# An antibody against an Acetobacter restriction endonuclease domain

A tryptophan, followed by a histidine and two prolines, marks one loop of the target, a BsuBI/PstI restriction endonuclease domain-containing protein from Acetobacter. That loop and the charged helical surface beside it face the binder, an antibody Fv. Everything said here about structure and binding comes from computed predictions, not measurements.

Target sequence: MPDAESNAATYLTLDGKVFIAPQFAIAYDKELKNGGSCPDFVALDLPKKEIIIVEVSEASSITSLIKKITERKNRWYIPAIEILQKNKIIDESWHPPRFLGIIREEILVKTRNKFQDDADVAFISVEDTAFPWKYWNQRMEKGIANKENQETIFNQ

Starting antibody: VH: DVQLVESGGGLVQPGGSRKLSCSASGFTFSNSPMHWVRQAPEKGLEWVAYISASGDTKYYADTVKGRFTISRDDPKNTLFLQMTSLRSEDTAMYYCVREKLIEYGDVQFFWGQGTTLTVSS VL: DIVMTQATSSVPVTPGESVSISCRSSKSYLSLPLQGFLYWFLQRPGQSPQLLIYRASIRYSGVPDRFSGSGSGTAFTLTISRLEAEDVGVYYCMQGYKYPLTFGAGTKLELK

Predicted complex (target, then binder):
Amino acid sequence: MPDAESNAATYLTLDGKVFIAPQFAIAYDKELKNGGSCPDFVALDLPKKEIIIVEVSEASSITSLIKKITERKNRWYIPAIEILQKNKIIDESWHPPRFLGIIREEILVKTRNKFQDDADVAFISVEDTAFPWKYWNQRMEKGIANKENQETIFNQ
Amino acid sequence: DVQLVESGGGLVQPGGSRKLSCSASGFTFSNSPMHWVRQAPEKGLEWVAYISASGDTKYYADTVKGRFTISRDDPKNTLFLQMTSLRSEDTAMYYCVREKLIEYGDVQFFWGQGTTLTVSS
Amino acid sequence: DIVMTQATSSVPVTPGESVSISCRSSKSYLSLPLQGFLYWFLQRPGQSPQLLIYRASIRYSGVPDRFSGSGSGTAFTLTISRLEAEDVGVYYCMQGYKYPLTFGAGTKLELK
């Protein structure tokens, strides 16, 4: 079976309209006191002008991931914007970043409940990304999962 | 109903100590970074301190660094500001401020009602 | 430190008029991050500050459409059209991008 990151990359790029940067290294910036991280992907949805920070985890414990997500503004969002703007990849028409966790099904409901009040944070099953027929129609119609559709994107 | 209710102010002598509290309800406190902001009488707003949602990262204004300590007790939904070596210029209304991330990673700030600290001999 | 400057400390106003309040930042390292974390608050007499505008131009939920924010780079403006008596108070800009977070000195709107 392809590894979880390969399955995630297929899900992210299925519509041919999303560019991904795997292992997106963000150096720590002493002046801004941010960064020092490497999200598994940064996904750029070109038609929607969306920046999506993506973490893929097969771990059964989410304590470390929860801590990182609660710090997502300084850890991921601000540094990603700075890099992408500096390199002239994004401009003012782009949305601020959002987060997608691709995690084990067994922890999915618990993790979604933990972040139920965080509109920029969504989670989907890492196991389901292995099966394109589970998500093809919804992924093509609705794009990459977000808070509104995270529970239904694999049910058609 | 989101609420932020500050307490612990009052009159304190110079060189004294005081611990302010902020009771939070109506949201997932452990997911929210928190701030203290103050406003001296008839003056503008001054940011005082920050604590991350995990509690591991703290920042302070230079005017309070070394004298004030921000902390949180997530099980009790409570934010604290421990103040020592108080000076007359610390006299202010102190506000508890919640940082909330919303759709597309935008950040919003929500204020409590404030508690007044007076440092006077 | 990023200094936020509101050059005008007070503006006498009349209900029904339009008024603009300016805010400038001392640095523009990366304009998109600063604009993304540029805020306007209103503090009415005797009240705590309340959020009006985030991301320089987006109205917070429930804020009337007579309030609008604009600007980029280092220069930002809050415009109030068809001003109402309840709009009096002190308006603060704030940057939430770099620590320490910093506010403008405030611009007070008061009835003539």
């Amino acid at each position: 079976m392809p590894d979880a990151e390969s399955n995630a990359a297929t899900y992210l790029t299925l519509d041919g309209k999303v560019f991904i940067a795997p292992q997106f290294a963000i150096a720590y910036d002493k002046e801004l006191k941010n960064g020092g991280s490497c999200p598994d992907f940064v996904a750029l949805d070109l038609p929607k002008k969306e920046i999506i920070i993506v973490e893929v985890s097969e771990a059964s414990s989410i304590t470390s991931l929860i801590k990182k997500i609660t710090e997502r503004k300084n850890r991921w969002y601000i540094p990603a914007i700075e890099i992408l703007q500096k390199n002239k990849i994004i401009d003012e028409s782009w949305h601020p970043p959002r987060f997608l966790g691709i995690i084990r099904e067994e922890i999915l409901v618990k993790t979604r409940n933990k972040f139920q009040d965080d509109a920029d944070v969504a989670f989907i099953s890492v196991e389901d990304t292995a099966f394109p027929w589970k998500y093809w129609n919804q992924r093509m119609e609705k794009g990459i999962a977000n808070k509104e559709n995270q529970e239904t994107i694999f049910n058609q | 109903d989101v609420q932020l209710v500050e307490s612990g102010g009052g009159l304190v002598q110079p060189g004294g100590s005081r611990k302010l509290s902020c009771s939070a309800s109506g949201f997932t406190f452990s997911n929210s970074p928190m701030h203290w902001v103050r406003q001296a009488p008839e003056k503008g707003l001054e940011w005082v301190a920050y604590i991350s949602a995990s509690g591991d990262t703290k920042y302070y204004a230079d005017t309070v660094k070394g004298r004030f300590t921000i902390s949180r007790d997530d099980p009790k939904n409570t934010l604290f500001l421990q103040m020592t070596s108080l000076r007359s210029e610390d006299t202010a209304m102190y506000y508890c401020v919640r940082e909330k991330l919303i759709e597309y990673g935008d950040v919003q700030f929500f204020w409590g009602q404030g508690t007044t600290l007076t440092v006077s001999s | 430190d990023i200094v936020m400057t509101q050059a005008t400390s007070s503006v006498p106003v009349t209900p029904g008029e339009s008024v603009s309040i300016s805010c400038r930042s001392s640095k523009s390292y990366l304009s998109l991050p600063l604009q993304g974390f540029l805020y306007w608050f209103l503090q009415r007499p005797g009240q705590s500050p309340q959020l009006l505008i985030y991301r320089a131009s987006i109205r917070y939920s429930g804020v009337p459409d007579r309030f609008s924010g604009s600007g980029s780079g280092t220069a930002f403006t809050l415009t109030i059209s068809r001003l109402e008596a309840e709009d009096v108070g002190v308006y603060y800009c704030m940057q939430g991008y770099k620590y320490p977070l910093t506010f403008g000195a405030g611009t007070k709107l008061e009835l003539k």

Numbering runs sequentially along each chain. Antibody residues are labelled heavy or light, and all others belong to the target. Each step is compared with the parent sequence, the best design up to that point.

## The long loops, CDR-H3 and CDR-L1

Step 1 introduces heavy Y104R + light P33A, and the variant is predicted to bind less strongly. In CDR-H3, the arginine keeps the tyrosine's contacts with target E50 and H95, reaches P96 and forms a salt bridge with E50. In CDR-L1, proline rests against target I81, whereas alanine only grazes it. That lost packing may outweigh the new charge pair, but the two changes are not separated.

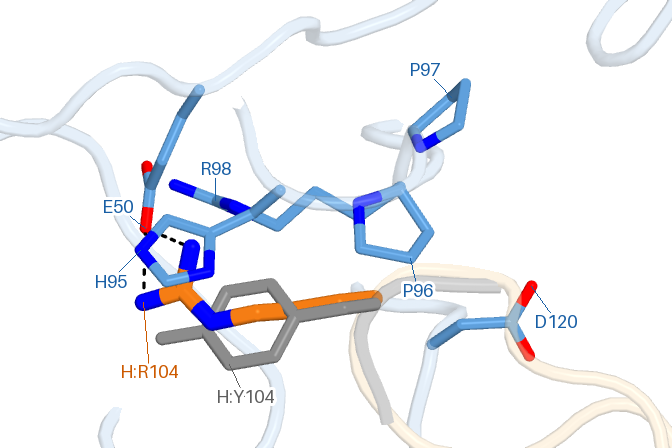
Heavy Y104R near target E50, H95 and P96, with the old side chain gray, the new one orange and target residues blue. Here and below, any dashes link polar atoms that lie close in one sampled model; the description keeps to bonds found in a majority of the models.

Step 2 tries heavy E103G + D106G with light L30H + Y97W. Assuming the binder acquires all four, the complex is expected to be far less stable, and no reliable pose emerges. The heavy residues only skim the target in the parent, but glycines could make CDR-H3 floppy. Both light residues meet target E82, and tryptophan lacks the hydroxyl that light Y97 offers it.

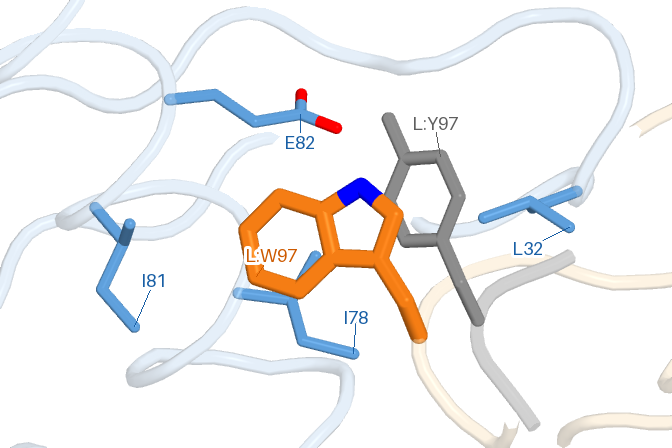
Light Y97W near target I78, I81 and E82.

Step 3 makes one change, light G36Y, and the variant's predicted grip is tighter than before. The CDR-L1 glycine has no consistent contact. Tyrosine lays its ring against target I81 and P96 and hydrogen-bonds to the backbone of W94, apparently filling vacant space between helix and loop. Elsewhere, light K98 gains a salt bridge with target E82, while heavy S30 loses its bond to K114. This variant becomes the parent sequence.

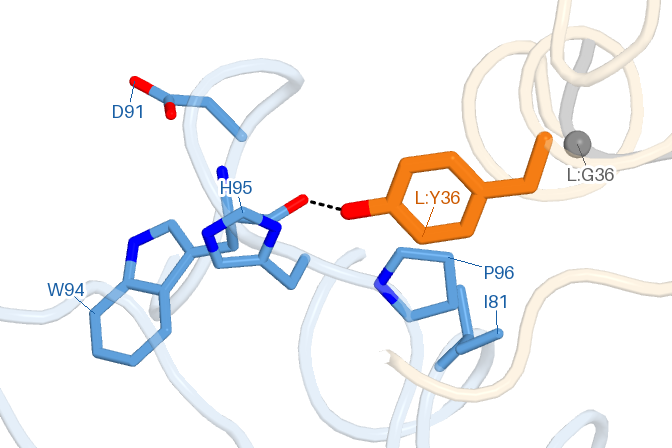
Light G36Y with target I81, W94 and P96.

Step 4 engineers heavy G105F + light S31N into the parent, which loosens modelled binding. Phenylalanine reaches target I78, I81, P96 and P97, but the glycine's backbone hydrogen bond to P97 disappears. The asparagine trades a hydrogen bond with target Q85 for contact with E82. Since light Y36 already covers I81 and P96, another ring may crowd the site.

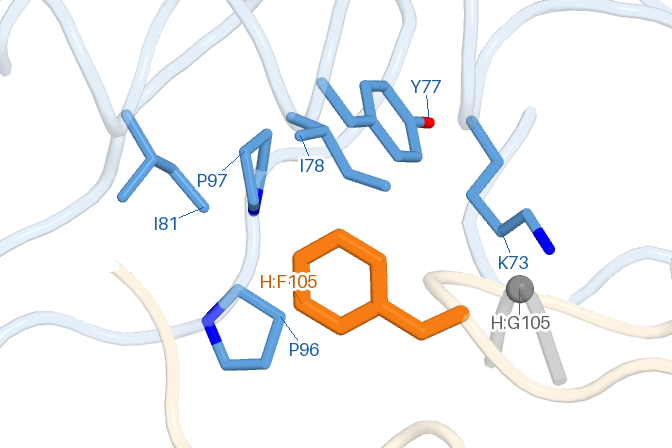
Heavy G105F near target I78, I81, P96 and P97, with the old binder laid onto the new pose.

Step 5 brings in heavy V107W + light R55L. As long as both are included, the binder is predicted to fall far short of the parent. Valine sits against target K73, while the much larger tryptophan finds no lasting contact. In CDR-L2, leucine still meets target P96 as arginine does. Heavy L101 also loses target R72, suggesting that CDR-H3 is displaced.

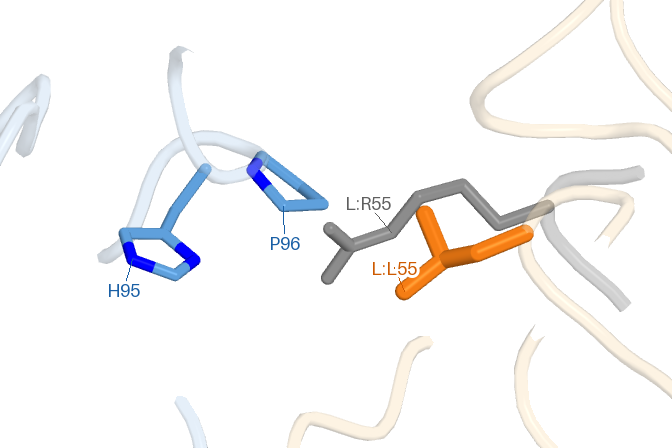
Light R55L beside target H95 and P96.

## Around target H95 and the helical face

Step 6 pairs heavy Y104R + light S31P, and the variant is expected to bind about as strongly as the parent. Here the arginine touches and hydrogen-bonds to target H95 but leaves E50. Proline gives up the serine's hydrogen bond to target Q85 at no evident net cost.

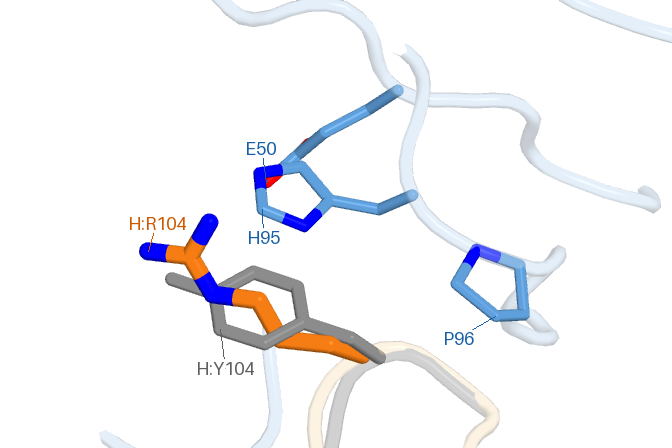
Heavy Y104R with target E50, H95 and P96.

Step 7 combines heavy Y104R + light L30Y. With these changes, the computed complex is more stable. The arginine stays against target H95 and forms a salt bridge with E50. The tyrosine keeps leucine's contact with target E82 and extends to K86, and light S31 adds a backbone hydrogen bond to Q85. Because the arginine also appears in variants that do not improve, the tyrosine is a plausible contributor, though it is not tested alone. Both changes enter the parent sequence.

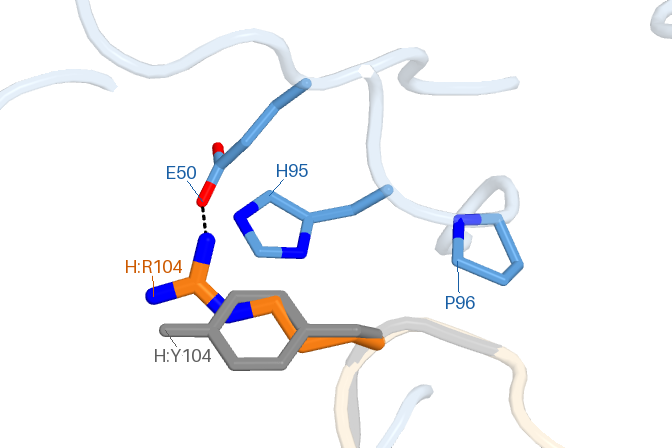
Heavy Y104R beside target E50 and H95.

Step 8 tests heavy L101F + light P33A, and the predicted grip is much the same as before. Phenylalanine keeps leucine's contacts with target R72 and D120 and exchanges Y77 for K73, which heavy V107 now loses. Alanine again barely reaches target I81. The contacts seem to be redistributed without net benefit, and the parent stays.

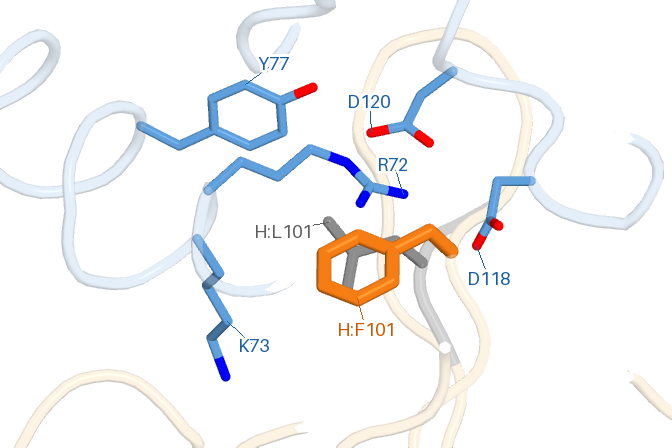
Heavy L101F among target R72, K73, Y77 and D120.

Step 9 puts heavy N31I and light S31L + P33A + Y36F into the parent, greatly loosening predicted binding. In CDR-H1, isoleucine touches target T70, K114 and F115 but cannot make asparagine's hydrogen bonds to K114 and D118. Leucine keeps only the backbone bond to target Q85, and alanine thins the contact with I81. Phenylalanine holds target I81 and P96 but loses the bond to W94. Stripping away so many polar groups is a likely cause.

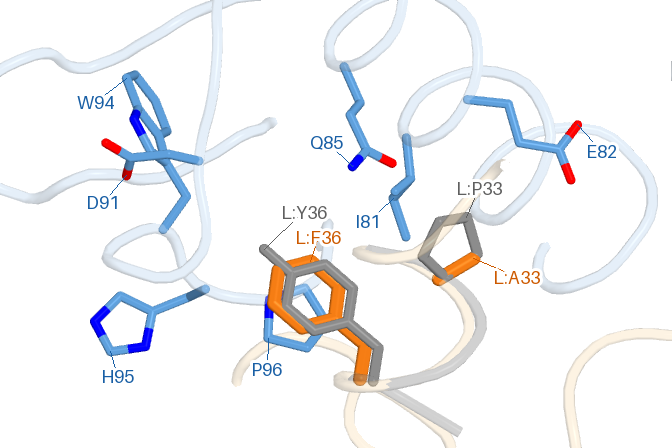
Light Y36F + P33A near target I81, Q85, W94 and P96.

## Around target K73, Y77 and I78

Step 10 introduces heavy E99P and light Y36Q + F37S + Y97D. Carrying these, the binder is expected to perform far below the parent, and it cannot be placed with confidence. Proline removes the charge that pairs with target K73. The light changes remove rings that together cover target K73, I78, I81 and P96, and the aspartate would put a negative charge near E82. Any of these could contribute.

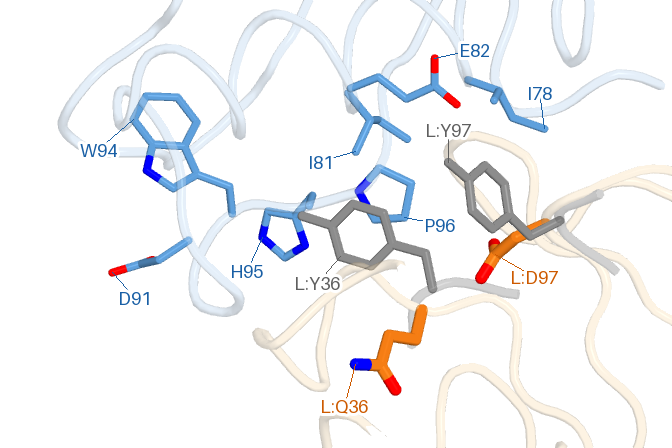
Light Y97D + Y36Q near target I78, I81, E82 and W94, with the variant laid onto the earlier design's pose.

Step 11 tries heavy P33S + S52K + G105I with light F37Y. The variant is predicted to bind far less strongly, again without a dependable pose. In the parent, heavy P33 and S52 only brush target T70 and E71. The other changes add bulk where heavy G105 bonds to the backbone of target P97, and a hydroxyl where light F37 meets K73, I78 and I81. Crowding is plausible, but no single cause can be identified.

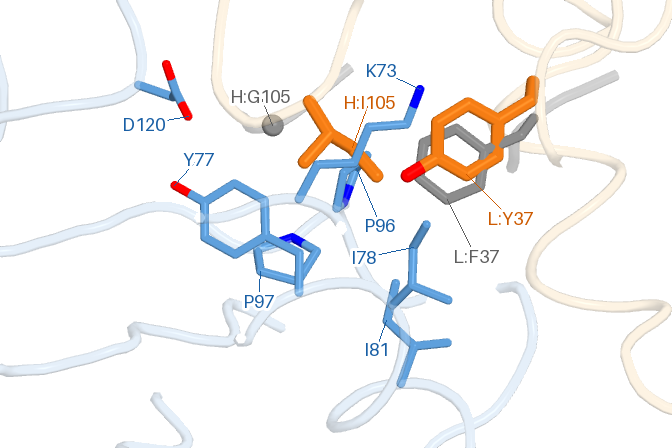
Heavy G105I + light F37Y near target K73, I78, I81 and P97.

Step 12 joins heavy L101F + I102T with light S31P + P33A. Assuming the binder takes on this set, the modelled complex is more stable. Phenylalanine now adds target K73 while keeping R72, Y77 and D120, a setting that suits a flat ring among long side chains. Threonine, like isoleucine, only skims target A119 and D120, and the light changes reduce contact with Q85 and I81.

The difference from step 8 is heavy I102T + light S31P, whose own contacts do not explain the gain. They may help the loops settle. All four changes pass into the parent sequence.

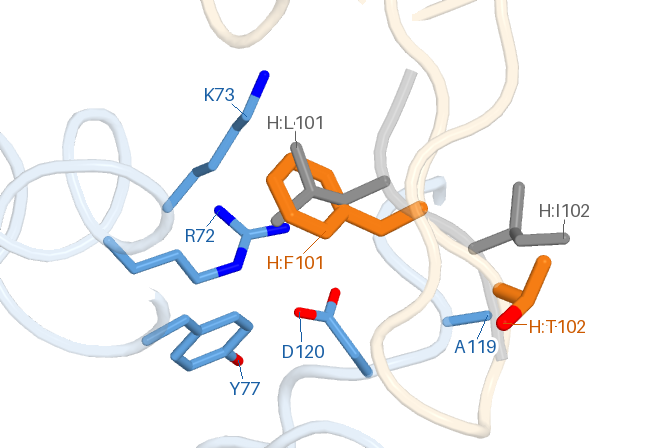
Heavy L101F + I102T with target R72, K73, Y77, A119 and D120.

## The rim of the site

Step 13 makes heavy P33S + T57D + D106A and light Y30F, leaving the predicted grip about where it is. Serine remains marginal at target T70, and the new CDR-H2 aspartate approaches the like charge of E71. Alanine loses most of the contact with target P96, while light R55 gains a bond to the backbone of W94. Phenylalanine meets target E82 as tyrosine does, so that hydroxyl seems dispensable. The parent is retained.

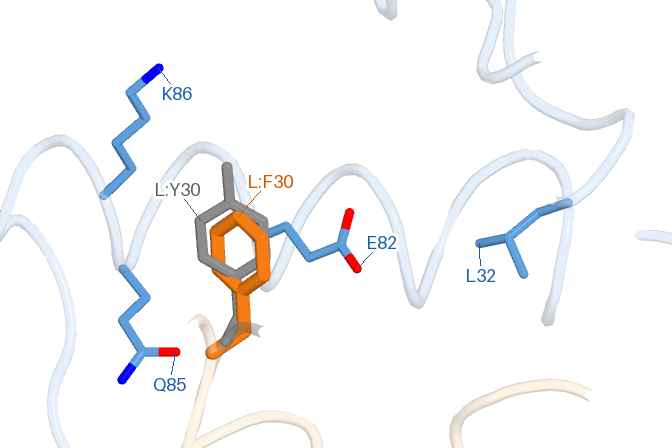
Light Y30F near target E82, Q85 and K86.

Step 14 rewrites CDR-H3 with heavy F101H + T102K + E103W + R104S, which sharply loosens computed binding. Histidine keeps only target R72 from the ring's surroundings, and serine loses the E50 salt bridge and most contact with H95. Heavy E99 also parts from target K73. The lysine's backbone bond to target D120 and the tryptophan's reach to A119, N146 and K147 apparently cannot offset these losses.

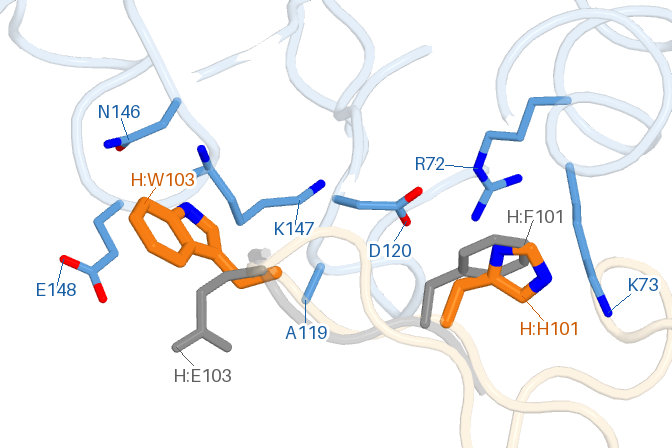
Heavy F101H + E103W near target R72, K73, A119, N146 and K147.

Step 15 makes the single reversion heavy R104Y. With it, the binder is predicted to track the parent closely. Tyrosine gives up the salt bridge but lies against target E50, H95 and P96, while heavy T102 and G105 gain backbone bonds to D120 and P97. The charge pair therefore seems optional here, and the parent keeps arginine.

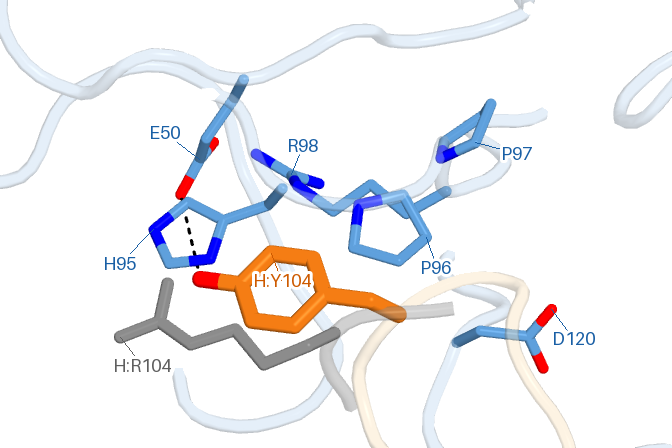
Heavy R104Y with target E50, H95 and P96.

Step 16 changes CDR-H1 with heavy F27M + N31D, and the variant is expected to bind less strongly. Methionine, like phenylalanine, hardly reaches target D117. Aspartate forms a salt bridge with target K114, but loses asparagine's contact with F115 and its hydrogen bonds to D118 and the K114 backbone. It cannot donate those bonds and sits near the like charge of D118, which may explain the decline.

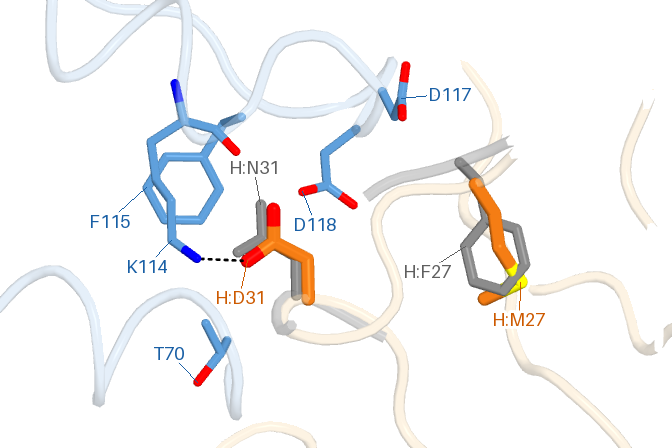
Heavy N31D + F27M near target K114, F115, D117 and D118.

## The assembled interface

The best design comes from step 12 and carries heavy L101F + I102T + Y104R and light L30Y + S31P + P33A + G36Y. It is predicted to bind far better than the starting antibody, with a confidently modelled interface.

Final antibody: VH: DVQLVESGGGLVQPGGSRKLSCSASGFTFSNSPMHWVRQAPEKGLEWVAYISASGDTKYYADTVKGRFTISRDDPKNTLFLQMTSLRSEDTAMYYCVREKFTERGDVQFFWGQGTTLTVSS VL: DIVMTQATSSVPVTPGESVSISCRSSKSYYPLALQYFLYWFLQRPGQSPQLLIYRASIRYSGVPDRFSGSGSGTAFTLTISRLEAEDVGVYYCMQGYKYPLTFGAGTKLELK

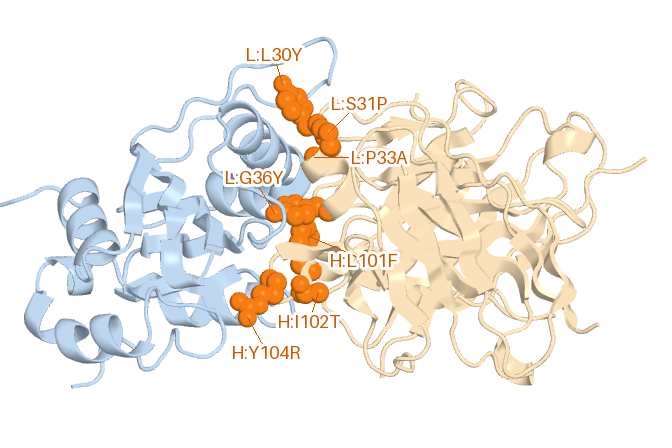
The whole final complex, with the target pale blue, the binder pale orange and side chains that differ from the start as orange spheres.

## What this target wants

The predictions favor aromatic cover for the target's I78, I81 and P96. The clearest case is tyrosine at light 36, the only improvement isolated by a single change, which also hydrogen-bonds to the backbone of W94. Light F37 and Y97 complete this patch, and either tyrosine or phenylalanine at light 30 serves beside target E82.

In CDR-H3, the models favor an acid at heavy 99 for target K73, with a compact valine nearby at heavy 107. Heavy 101 suits leucine or phenylalanine against target R72 and Y77, the ring being part of the best combination. Heavy 104 accepts arginine or tyrosine beside target E50 and H95. In CDR-H1, heavy 31 does best as a neutral asparagine that can donate hydrogen bonds to target D118 and the K114 backbone.

The predictions argue against bulk at heavy 105 or 107, an acidic or hydrophobic residue at heavy 31, and stripping the light-chain rings or their hydrogen bonds to target W94 and E82. These warnings come from combined changes, so the blame on any one position remains an inference.